Reading the interface between a nanobody and MraZ

The starting design is a 115-residue nanobody aimed at the transcriptional regulator MraZ from unclassified Elusimicrobiota.

Target: MAFTGHFKHVIDSKNRLFIPVKFREGIKVFYVTIGLDGCLYLYPEEAWNRLINKFESLSLKNKEHERAFKRAFFSVAVDLQADKMGRILIPQDLKKQAKILKQAIIVGVKDRIEIWPEEKWGKYYKKAKDIIKKVAPDLEI

Starting binder: QVQLQESGGGLVQAGGSLRLSCAASGSDDIGFLVTWYRQAPGKQREWVATMFGDLFKGYASSVEGRFTLSRDNAKNTVYLQMNSLKPEDTAVYYCNLYLFGEFYWGQGTQVTVSS

The predicted pose of the binder on its target:
């Protein structure tokens, strides 16, 4: 399943965030962690298991660096289920680290969902559009 | 365009301290994933330390307990505090930043530790 599109929703006073129906259809368990850009990455269980298998088969040049990265990425990860209203509970520490206050942008990125603070997504999206304009002639799209 | 500048290097006696800085221009954000590397003359670049926001800091065993990462978001700067410096810490130190889906490198700052 490929996740596409972006949606804007509010995190409520209990740190719950509505996940669009198309992003949770047929999915019971999600895993949330912090991403390389400092947003939240949200994976369906199947995609999460593929990611784990990919890391287990990787052999990085620097083993100490590899261990540090794995600890940072996996130690803060939490499994979640959407409630009957389609909301997930965002761990407070992850919400704080991603600097998400009230408005969140929920983005489909093929194999995962990303959750961004609204203002940070705006800056990222503007930069992405500028890059597309610069490379689009070379891509013949 | 995002550009990185390391600073704070110099000559210091063994046992001394230096604080390196990595500042980004062309962005309001130094990024979430920041890594320090070092390279001595004629040697391969080696990993020194990595910071994931405020959640995690990791260090190479050769520097653990002596080097400390920190950040100042208001100044858009990451710091590497280097204490109890040894001659083997002599190298050019580079910061590396992941931002907007790309990795950015500074030009490096020289650290020289005399015995």
């Amino acid at each position: 399943m490929a996740f596409t599109g972006h949606f804007k929703h509010v995190i409520d006073s209990k740190n719950r965030l509505f996940i669009p129906v198309k992003f949770r259809e047929g999915i019971k368990v999600f895993y949330v962690t912090i991403g390389l850009d400092g947003c939240l990455y949200l994976y369906p269980e199947e995609a999460w298991n593929r990611l784990i298998n990919k890391f287990e088969s990787l052999s990085l040049k620097n083993k100490e660096h590899e261990r540090a990265f794995k600890r940072a990425f996996f130690s803060v990860a939490v499994d979640l289920q959407a409630d009957k209203m389609g909301r997930i509970l965002i761990p407070q520490d992850l919400k704080k680290q991603a600097k998400i206050l009230k408005q969140a942008i929920i983005v489909g990125v093929k194999d995962r969902i990303e959750i961004w603070p609204e203002e940070k997504w705006g800056k990222y999206y503007k930069k992405a559009k500028d890059i597309i304009k610069k490379v689009a002639p070379d891509l013949e799209i | 365009q995002v550009q990185l500048q390391e600073s704070g290097g110099g000559l210091v006696q063994a046992g001394g301290s230096l604080r390196l800085s990595c500042a980004a221009s062309g962005s309001d954000d130094i990024g979430f994933l920041v890594t320090w590397y070092r390279q001595a003359p004629g040697k391969q670049r080696e990993w020194v330390a990595t910071m994931f926001g405020d959640l995690f800091k990791g260090y190479a065993s050769s520097v653990e307990g002596r080097f400390t990462l920190s950040r100042d978001n208001a100044k858009n700067t990451v710091y590497l505090q280097m204490n109890s410096l040894k001659p083997e810490d002599t190298a050019v130190y580079y910061c590396n930043l992941y931002l907007f889906g790309e990795f950015y490198w500074g030009q490096g700052t020289q650290v020289t530790v005399s015995s």

Numbering is sequential along each chain, not by an antibody scheme. The binder's CDR2 and nearby framework lie against the target's helical stretch from Glu64 to Ala72. CDR1 and CDR3 meet the target's loop around Asp37, and CDR3 also reaches the helix carrying Tyr124. The binder's Asp28 and Asp29 form salt bridges with the target's Lys123 and Lys120.

All structures and outcomes here are computer predictions, not laboratory measurements. Each variant is built on and compared with the reference, the best design so far.

1. Problem: The binder's Gly53, in CDR2, only grazes the target's Gln97. With proline in its place, is the variant predicted to retain less affinity than the reference? Solution: Yes, far less, and no reliable pose emerges. Proline's rigid ring may forbid a loop shape that glycine allows.

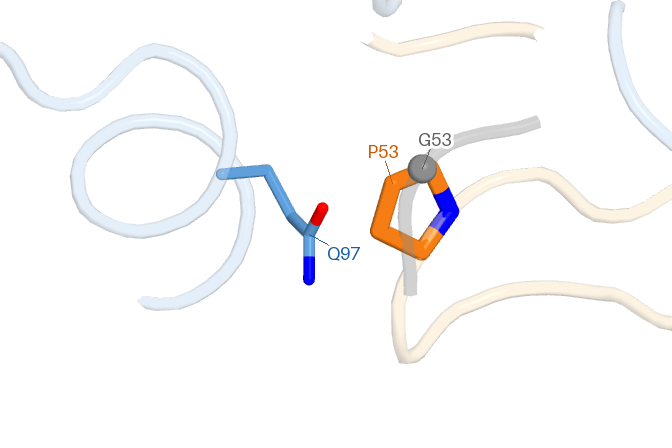
Proline in place of Gly53 near the target's Gln97, with the old side chain gray, the new one orange and target residues blue. Dashes in these pictures mark polar contacts in a single prediction; the description keeps to bonds found in a majority of the models.

2. Problem: The binder's Phe52, in CDR2, rests on the target's helical Phe69 and Ala72. What is the predicted effect on binding of serine in its place? Solution: Negative, and strongly so. The pose becomes uncertain, probably because small, polar serine cannot cover this nonpolar patch.

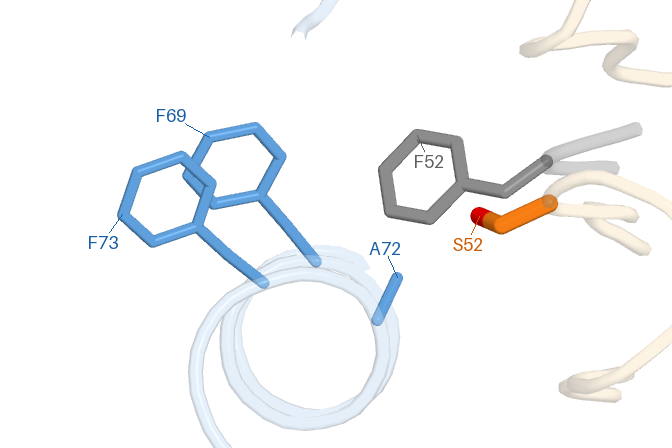
Serine in place of Phe52, with the target's Phe69, Ala72 and Phe73.

3. Problem: The binder's Phe56, also in CDR2, lies across the target's Ala68, Arg71 and Ala72. Is tryptophan in its place expected to let the binder engage more strongly? Solution: No, less strongly, with no trustworthy pose. The double ring may be too bulky to settle against this helix face.

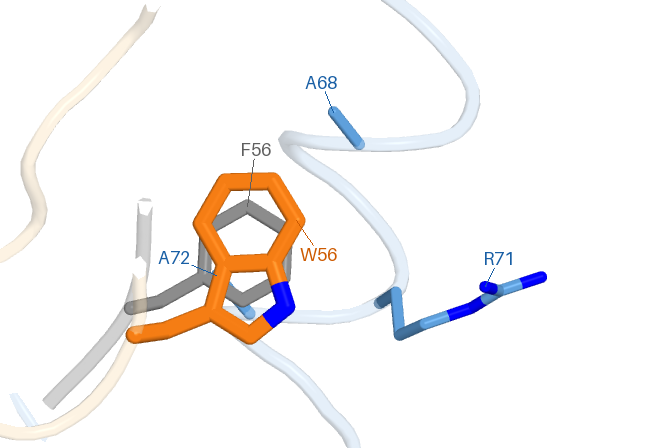
Tryptophan in place of Phe56, with the target's Ala68, Arg71 and Ala72.

4. Problem: Consider isoleucine in place of Phe52, the binder's ring against the target's Phe69 and Ala72. Is this variant predicted to be a stronger binder than the reference? Solution: No, weaker, and its placement is uncertain. Isoleucine is nonpolar too, which suggests that a ring's flat shape and reach also matter.

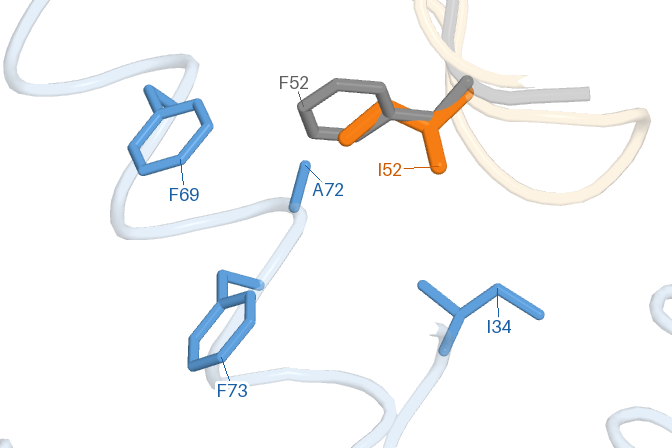
Isoleucine in place of Phe52, with the target's Ile34, Phe69, Ala72 and Phe73.

5. Problem: The binder's Phe100, in CDR3, leans on the target's Tyr124 and Lys127. What consequence does glycine in its place have for predicted binding? Solution: Binding becomes weaker, and no dependable pose remains. Glycine probably gives up that packing while loosening the loop.

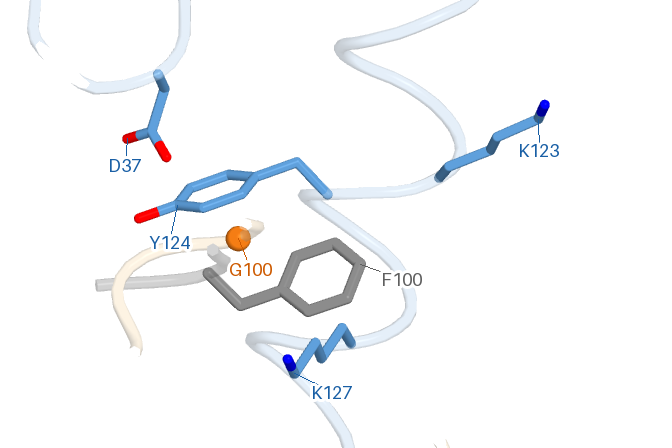
Glycine in place of Phe100, with the target's Asp37, Lys123, Tyr124 and Lys127.

6. Problem: Take proline in place of Phe52 and tyrosine in place of Leu55. The old CDR2 residues cover the target's Phe69 and Ala72, and its Ile34, Val76 and Gln97, respectively. Does the variant retain less predicted affinity? Solution: Yes, it retains less, and its pose is unresolved. Either the lost ring or the added bulk could be responsible.

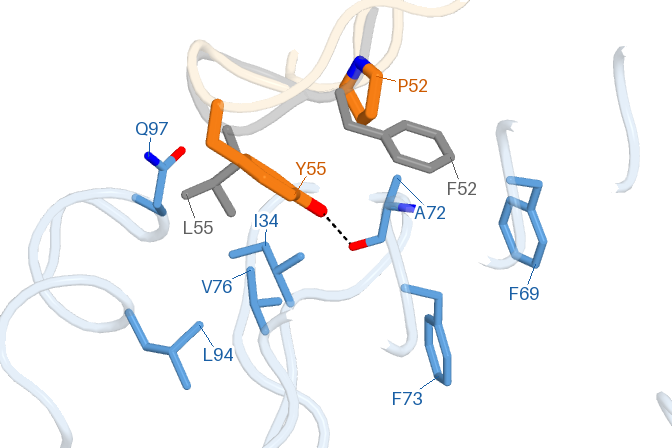
Proline in place of Phe52 and tyrosine in place of Leu55, with target residues including Ile34, Phe69, Val76 and Gln97.

7. Problem: Take arginine in place of Phe52 and threonine in place of Phe56. Together the binder's two rings cover the target's Ala68, Phe69, Arg71 and Ala72. What is the predicted effect on binding? Solution: Sharply negative, with no reliable pose. Polar groups probably suit this largely nonpolar face poorly, though the two changes cannot be separated.

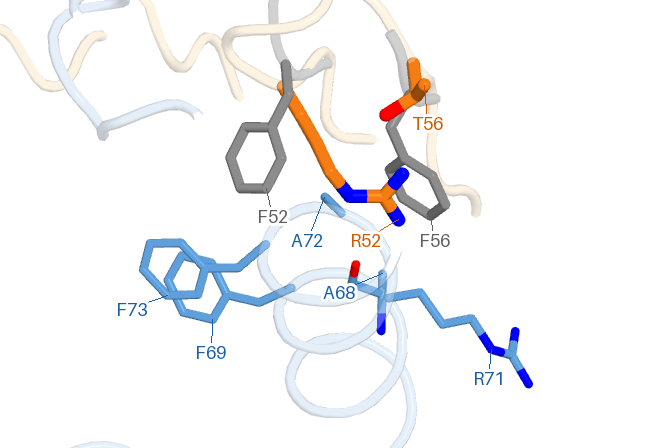
Arginine in place of Phe52 and threonine in place of Phe56, laid onto the reference's pose beside the target's Ala68, Phe69, Arg71 and Ala72.

8. Problem: The binder's Gly58, in CDR2, brushes the target's Ala68, and Gly101, in CDR3, brushes its Asp37 and Tyr124. Will arginine in place of Gly58 and glutamate in place of Gly101 strengthen the modelled engagement? Solution: No, they weaken it greatly, leaving the pose in doubt. Arginine might crowd the helix, or glutamate might repel the target's Asp37.

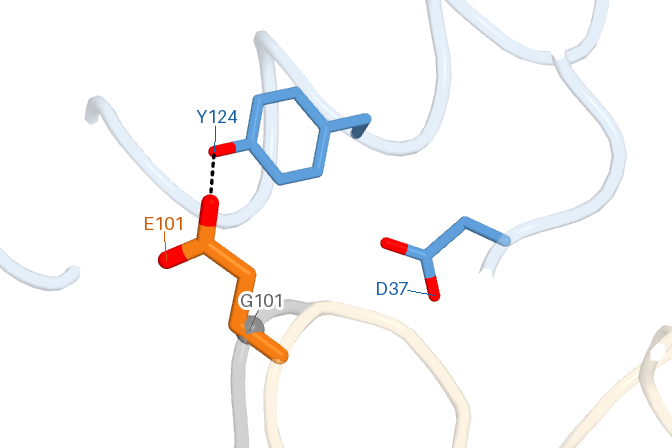
Glutamate in place of Gly101, with the target's Asp37 and Tyr124.

9. Problem: The binder's Phe32, in CDR1, sits against the target's Ile34, Asp37 and Gly38. Is the variant with tyrosine in its place predicted to be a stronger binder? Solution: Yes, stronger, and it becomes the reference. Tyr32 keeps the target's Ile34 and Gly38 and trades Asp37 for Gln97, while the binder's Phe56 slips off the target's Ala68. A hydroxyl may suit this partly polar spot, although no hydrogen bond from it appears.

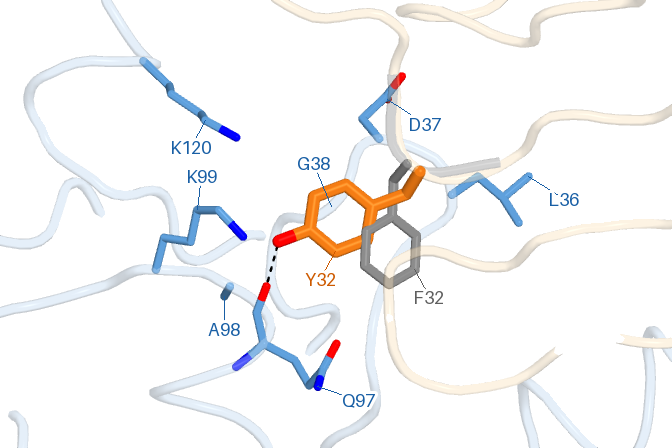
Tyrosine in place of Phe32, with target residues including Asp37, Gly38 and Gln97.

10. Problem: The binder's Phe56 now rests on the target's Arg71 and Ala72, while Phe100 only skims its Asp37 and Tyr124. What follows for predicted binding with valine in place of Phe56 and leucine in place of Phe100? Solution: Binding becomes much weaker, with no credible pose. Both side chains stay nonpolar but lose their rings, and either loss could matter.

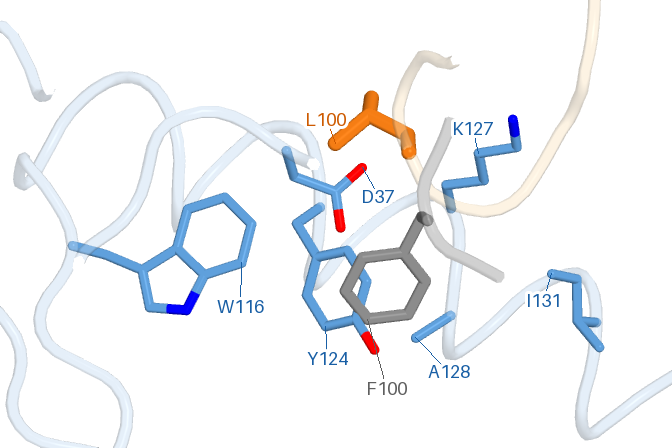
Leucine in place of Phe100, with target residues including Asp37, Tyr124 and Lys127.

11. Problem: The binder's Gly101 makes only glancing contact with the target's Asp37. With tryptophan in its place, is the variant expected to retain less affinity? Solution: No, it holds more and becomes the reference. Trp101 hydrogen-bonds to the target's Asp37 and nestles against its Trp116, Trp121, Tyr124 and Ala128, apparently filling a vacant aromatic pocket. The binder's Tyr32 gains the target's Leu36, Phe56 regains Ala68, and Phe100 adds a backbone hydrogen bond to Tyr124. The binder's Asp29 loses its salt bridge.

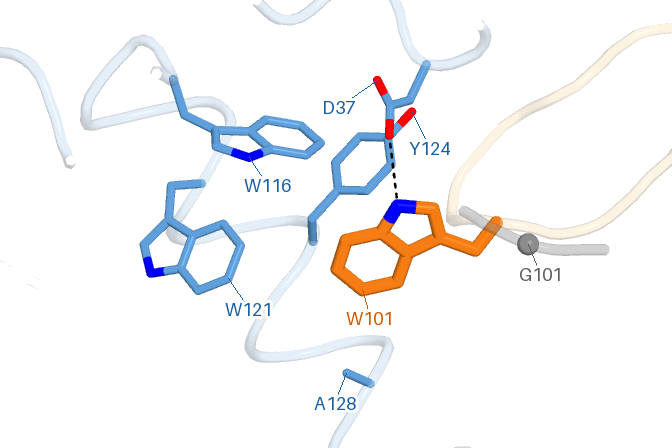
Tryptophan in place of Gly101, with the target's Asp37, Trp116, Trp121, Tyr124 and Ala128.

12. Problem: The binder's Phe56 again spans the target's Ala68, Arg71 and Ala72. What is the predicted effect on binding of glycine in its place? Solution: Heavily negative, and the pose is no longer dependable. With no side chain, that stretch of helix is probably left bare.

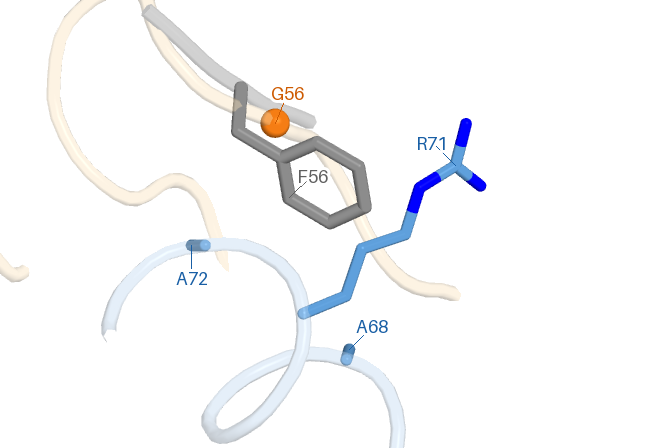
Glycine in place of Phe56, with the target's Ala68, Arg71 and Ala72.

13. Problem: The binder's Phe52 now touches the target's Ala68, Phe69 and Ala72. Is leucine in its place expected to let the binder engage more strongly? Solution: No, far less strongly. Leu52 keeps the target's Ala72 and finds Ile34, but loses Ala68 and Phe69. The binder's Tyr32 also leaves the target's Leu36, though Asp29 recovers its salt bridge. Again, a ring seems to fit better than a branched chain.

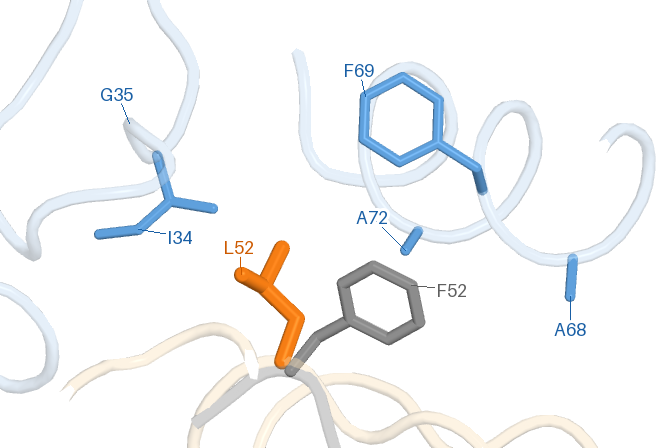
Leucine in place of Phe52, with target residues including Ile34, Ala68, Phe69 and Ala72.

14. Problem: The binder's Leu55 touches the target's Gln97, while Phe100 lies along its Lys123, Tyr124 and Lys127. With phenylalanine in place of Leu55 and leucine in place of Phe100, is the variant a stronger predicted binder? Solution: No, much weaker. Phe55 adds the target's Ile34 and Val76, but Leu100 leaves the helix, making only a backbone hydrogen bond to the target's Asp37. The binder's Phe52 shifts off the target's Ala68 and Phe69, and Asp54 loses its hydrogen bond to Gln97. Either change might unseat the loops.

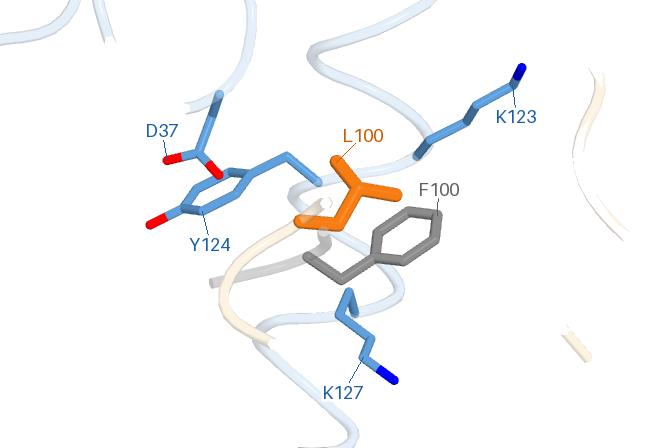
Leucine in place of Phe100, with the target's Asp37, Lys123, Tyr124 and Lys127.

15. Problem: Consider tyrosine in place of Phe56, the binder's contact with the target's Ala68, Arg71 and Ala72. What consequence does it have for predicted binding? Solution: Essentially none, so the reference keeps Phe56. Tyr56 touches the same residues, suggesting that the six-membered ring does the work.

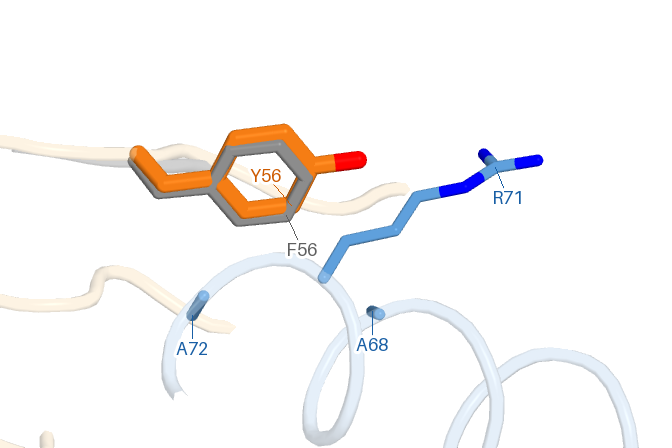
Tyrosine in place of Phe56, with the target's Ala68, Arg71 and Ala72.

16. Problem: The binder's Leu33, in CDR1, meets the target's Leu36, and Phe52 covers its Ala68, Phe69 and Ala72. With methionine in place of Leu33 and tyrosine in place of Phe52, does the variant retain less predicted affinity? Solution: No, it holds more, and both changes enter the reference. Both residues keep their packing partners, and Tyr52 adds a hydrogen bond to the backbone of the target's Phe69. That bond may help, but flexible methionine may also fit better, and neither change is tested alone.

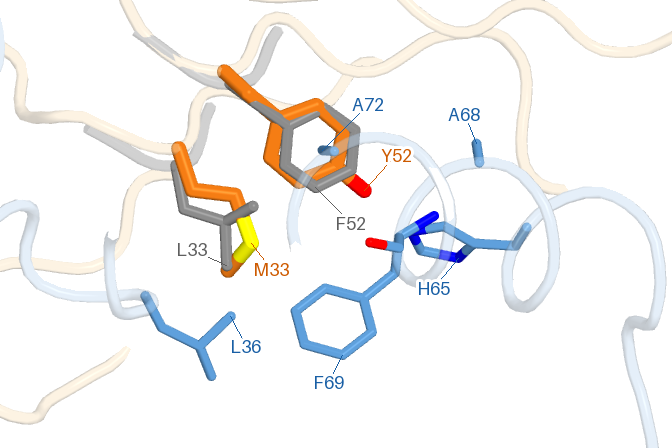
Methionine in place of Leu33 and tyrosine in place of Phe52, with target residues including Leu36, Ala68, Phe69 and Ala72.

17. Problem: The binder's Tyr32 now contacts the target's Ile34, Leu36, Gly38 and Gln97. What is the predicted effect on binding of restoring phenylalanine in its place? Solution: Negative, so Tyr32 stays. Phe32 has the same partners, so its own contacts do not explain the drop. The binder's Tyr52 loses its hydrogen bond, hinting that the hydroxyl at position 32 helps seat the neighbouring loop.

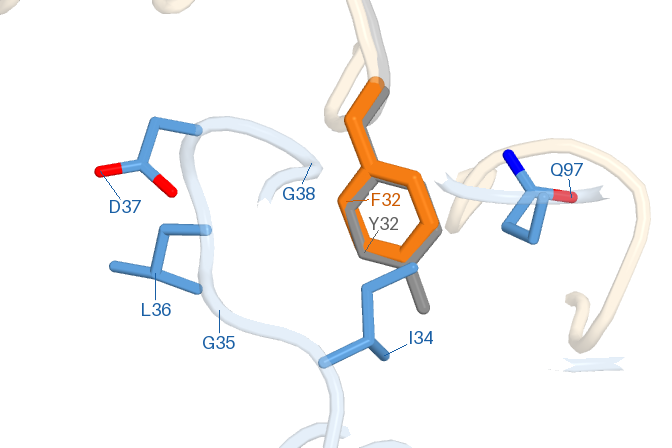
Phenylalanine in place of Tyr32, with target residues including Ile34, Leu36, Gly38 and Gln97.

18. Problem: The binder's Trp101 hydrogen-bonds to the target's Asp37 and sits among its Trp116, Trp121, Tyr124 and Ala128. Will glycine in its place strengthen the modelled engagement? Solution: No, it weakens it, so Trp101 stays. Gly101 merely grazes the target's Tyr124. The binder's Tyr32 loses the target's Leu36, and Phe100 loses its backbone hydrogen bond. Asp29 pairs with the target's Lys120 again, but that apparently cannot offset an empty pocket.

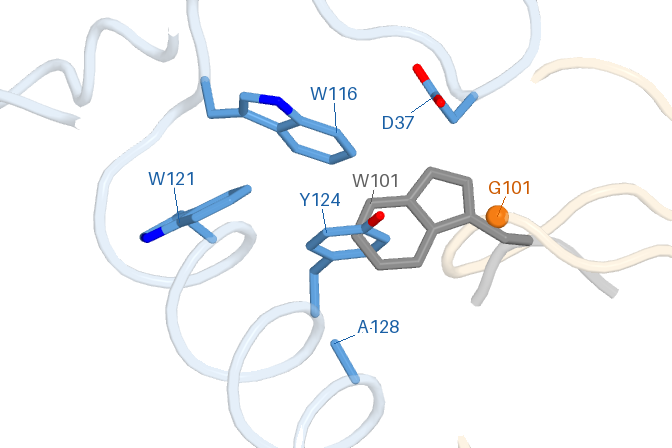
Glycine in place of Trp101, with the target's Asp37, Trp116, Trp121, Tyr124 and Ala128.

The best design overall is variant 16, which carries Tyr32, Met33, Tyr52 and Trp101. Its interface is confidently modelled, and it is predicted to bind far better than the starting design.

Final binder: QVQLQESGGGLVQAGGSLRLSCAASGSDDIGYMVTWYRQAPGKQREWVATMYGDLFKGYASSVEGRFTLSRDNAKNTVYLQMNSLKPEDTAVYYCNLYLFWEFYWGQGTQVTVSS

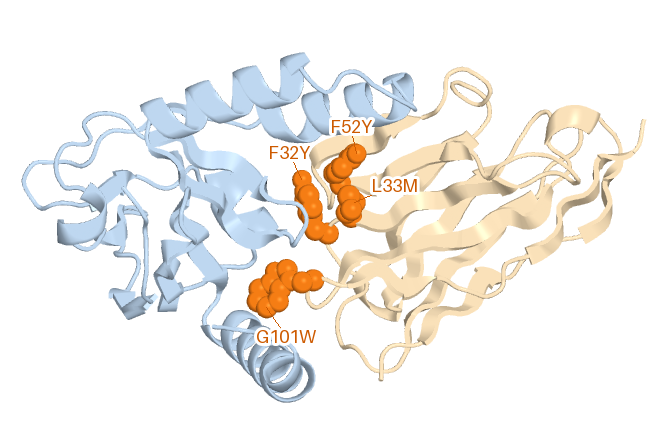
The whole final complex, with the target pale blue, the binder pale orange and the side chains that differ from the start as orange spheres.

Against MraZ, the predictions favor aromatic side chains matched to each patch. The target's helix from Ala68 to Ala72 suits six-membered rings at binder positions 52 and 56: tyrosine at 52, tested only alongside Met33, and phenylalanine or tyrosine at 56. Near the target's Tyr124, they favor phenylalanine at binder position 100 and tryptophan at 101, which both fills the aromatic pocket and hydrogen-bonds to Asp37. At binder position 32, beside the target's Ile34 and Gln97, tyrosine is preferred to phenylalanine.

Other contacts are present but untested. The binder's Trp47, Thr50 and Ser61 meet the target around Glu64 and His65, Tyr98 meets Leu36 and Asp37, and Asp28, Asp29 and Glu102 pair with the target's Lys123, Lys99 and Lys127.

The predictions disfavor small or branched side chains at binder position 52, proline at 53, glycine or tryptophan at 56, and glycine at 100 or 101. Charges at 52, 58 or 101, larger rings at 55 and leucine at 100 fare poorly only in paired changes, so the case against them is less certain.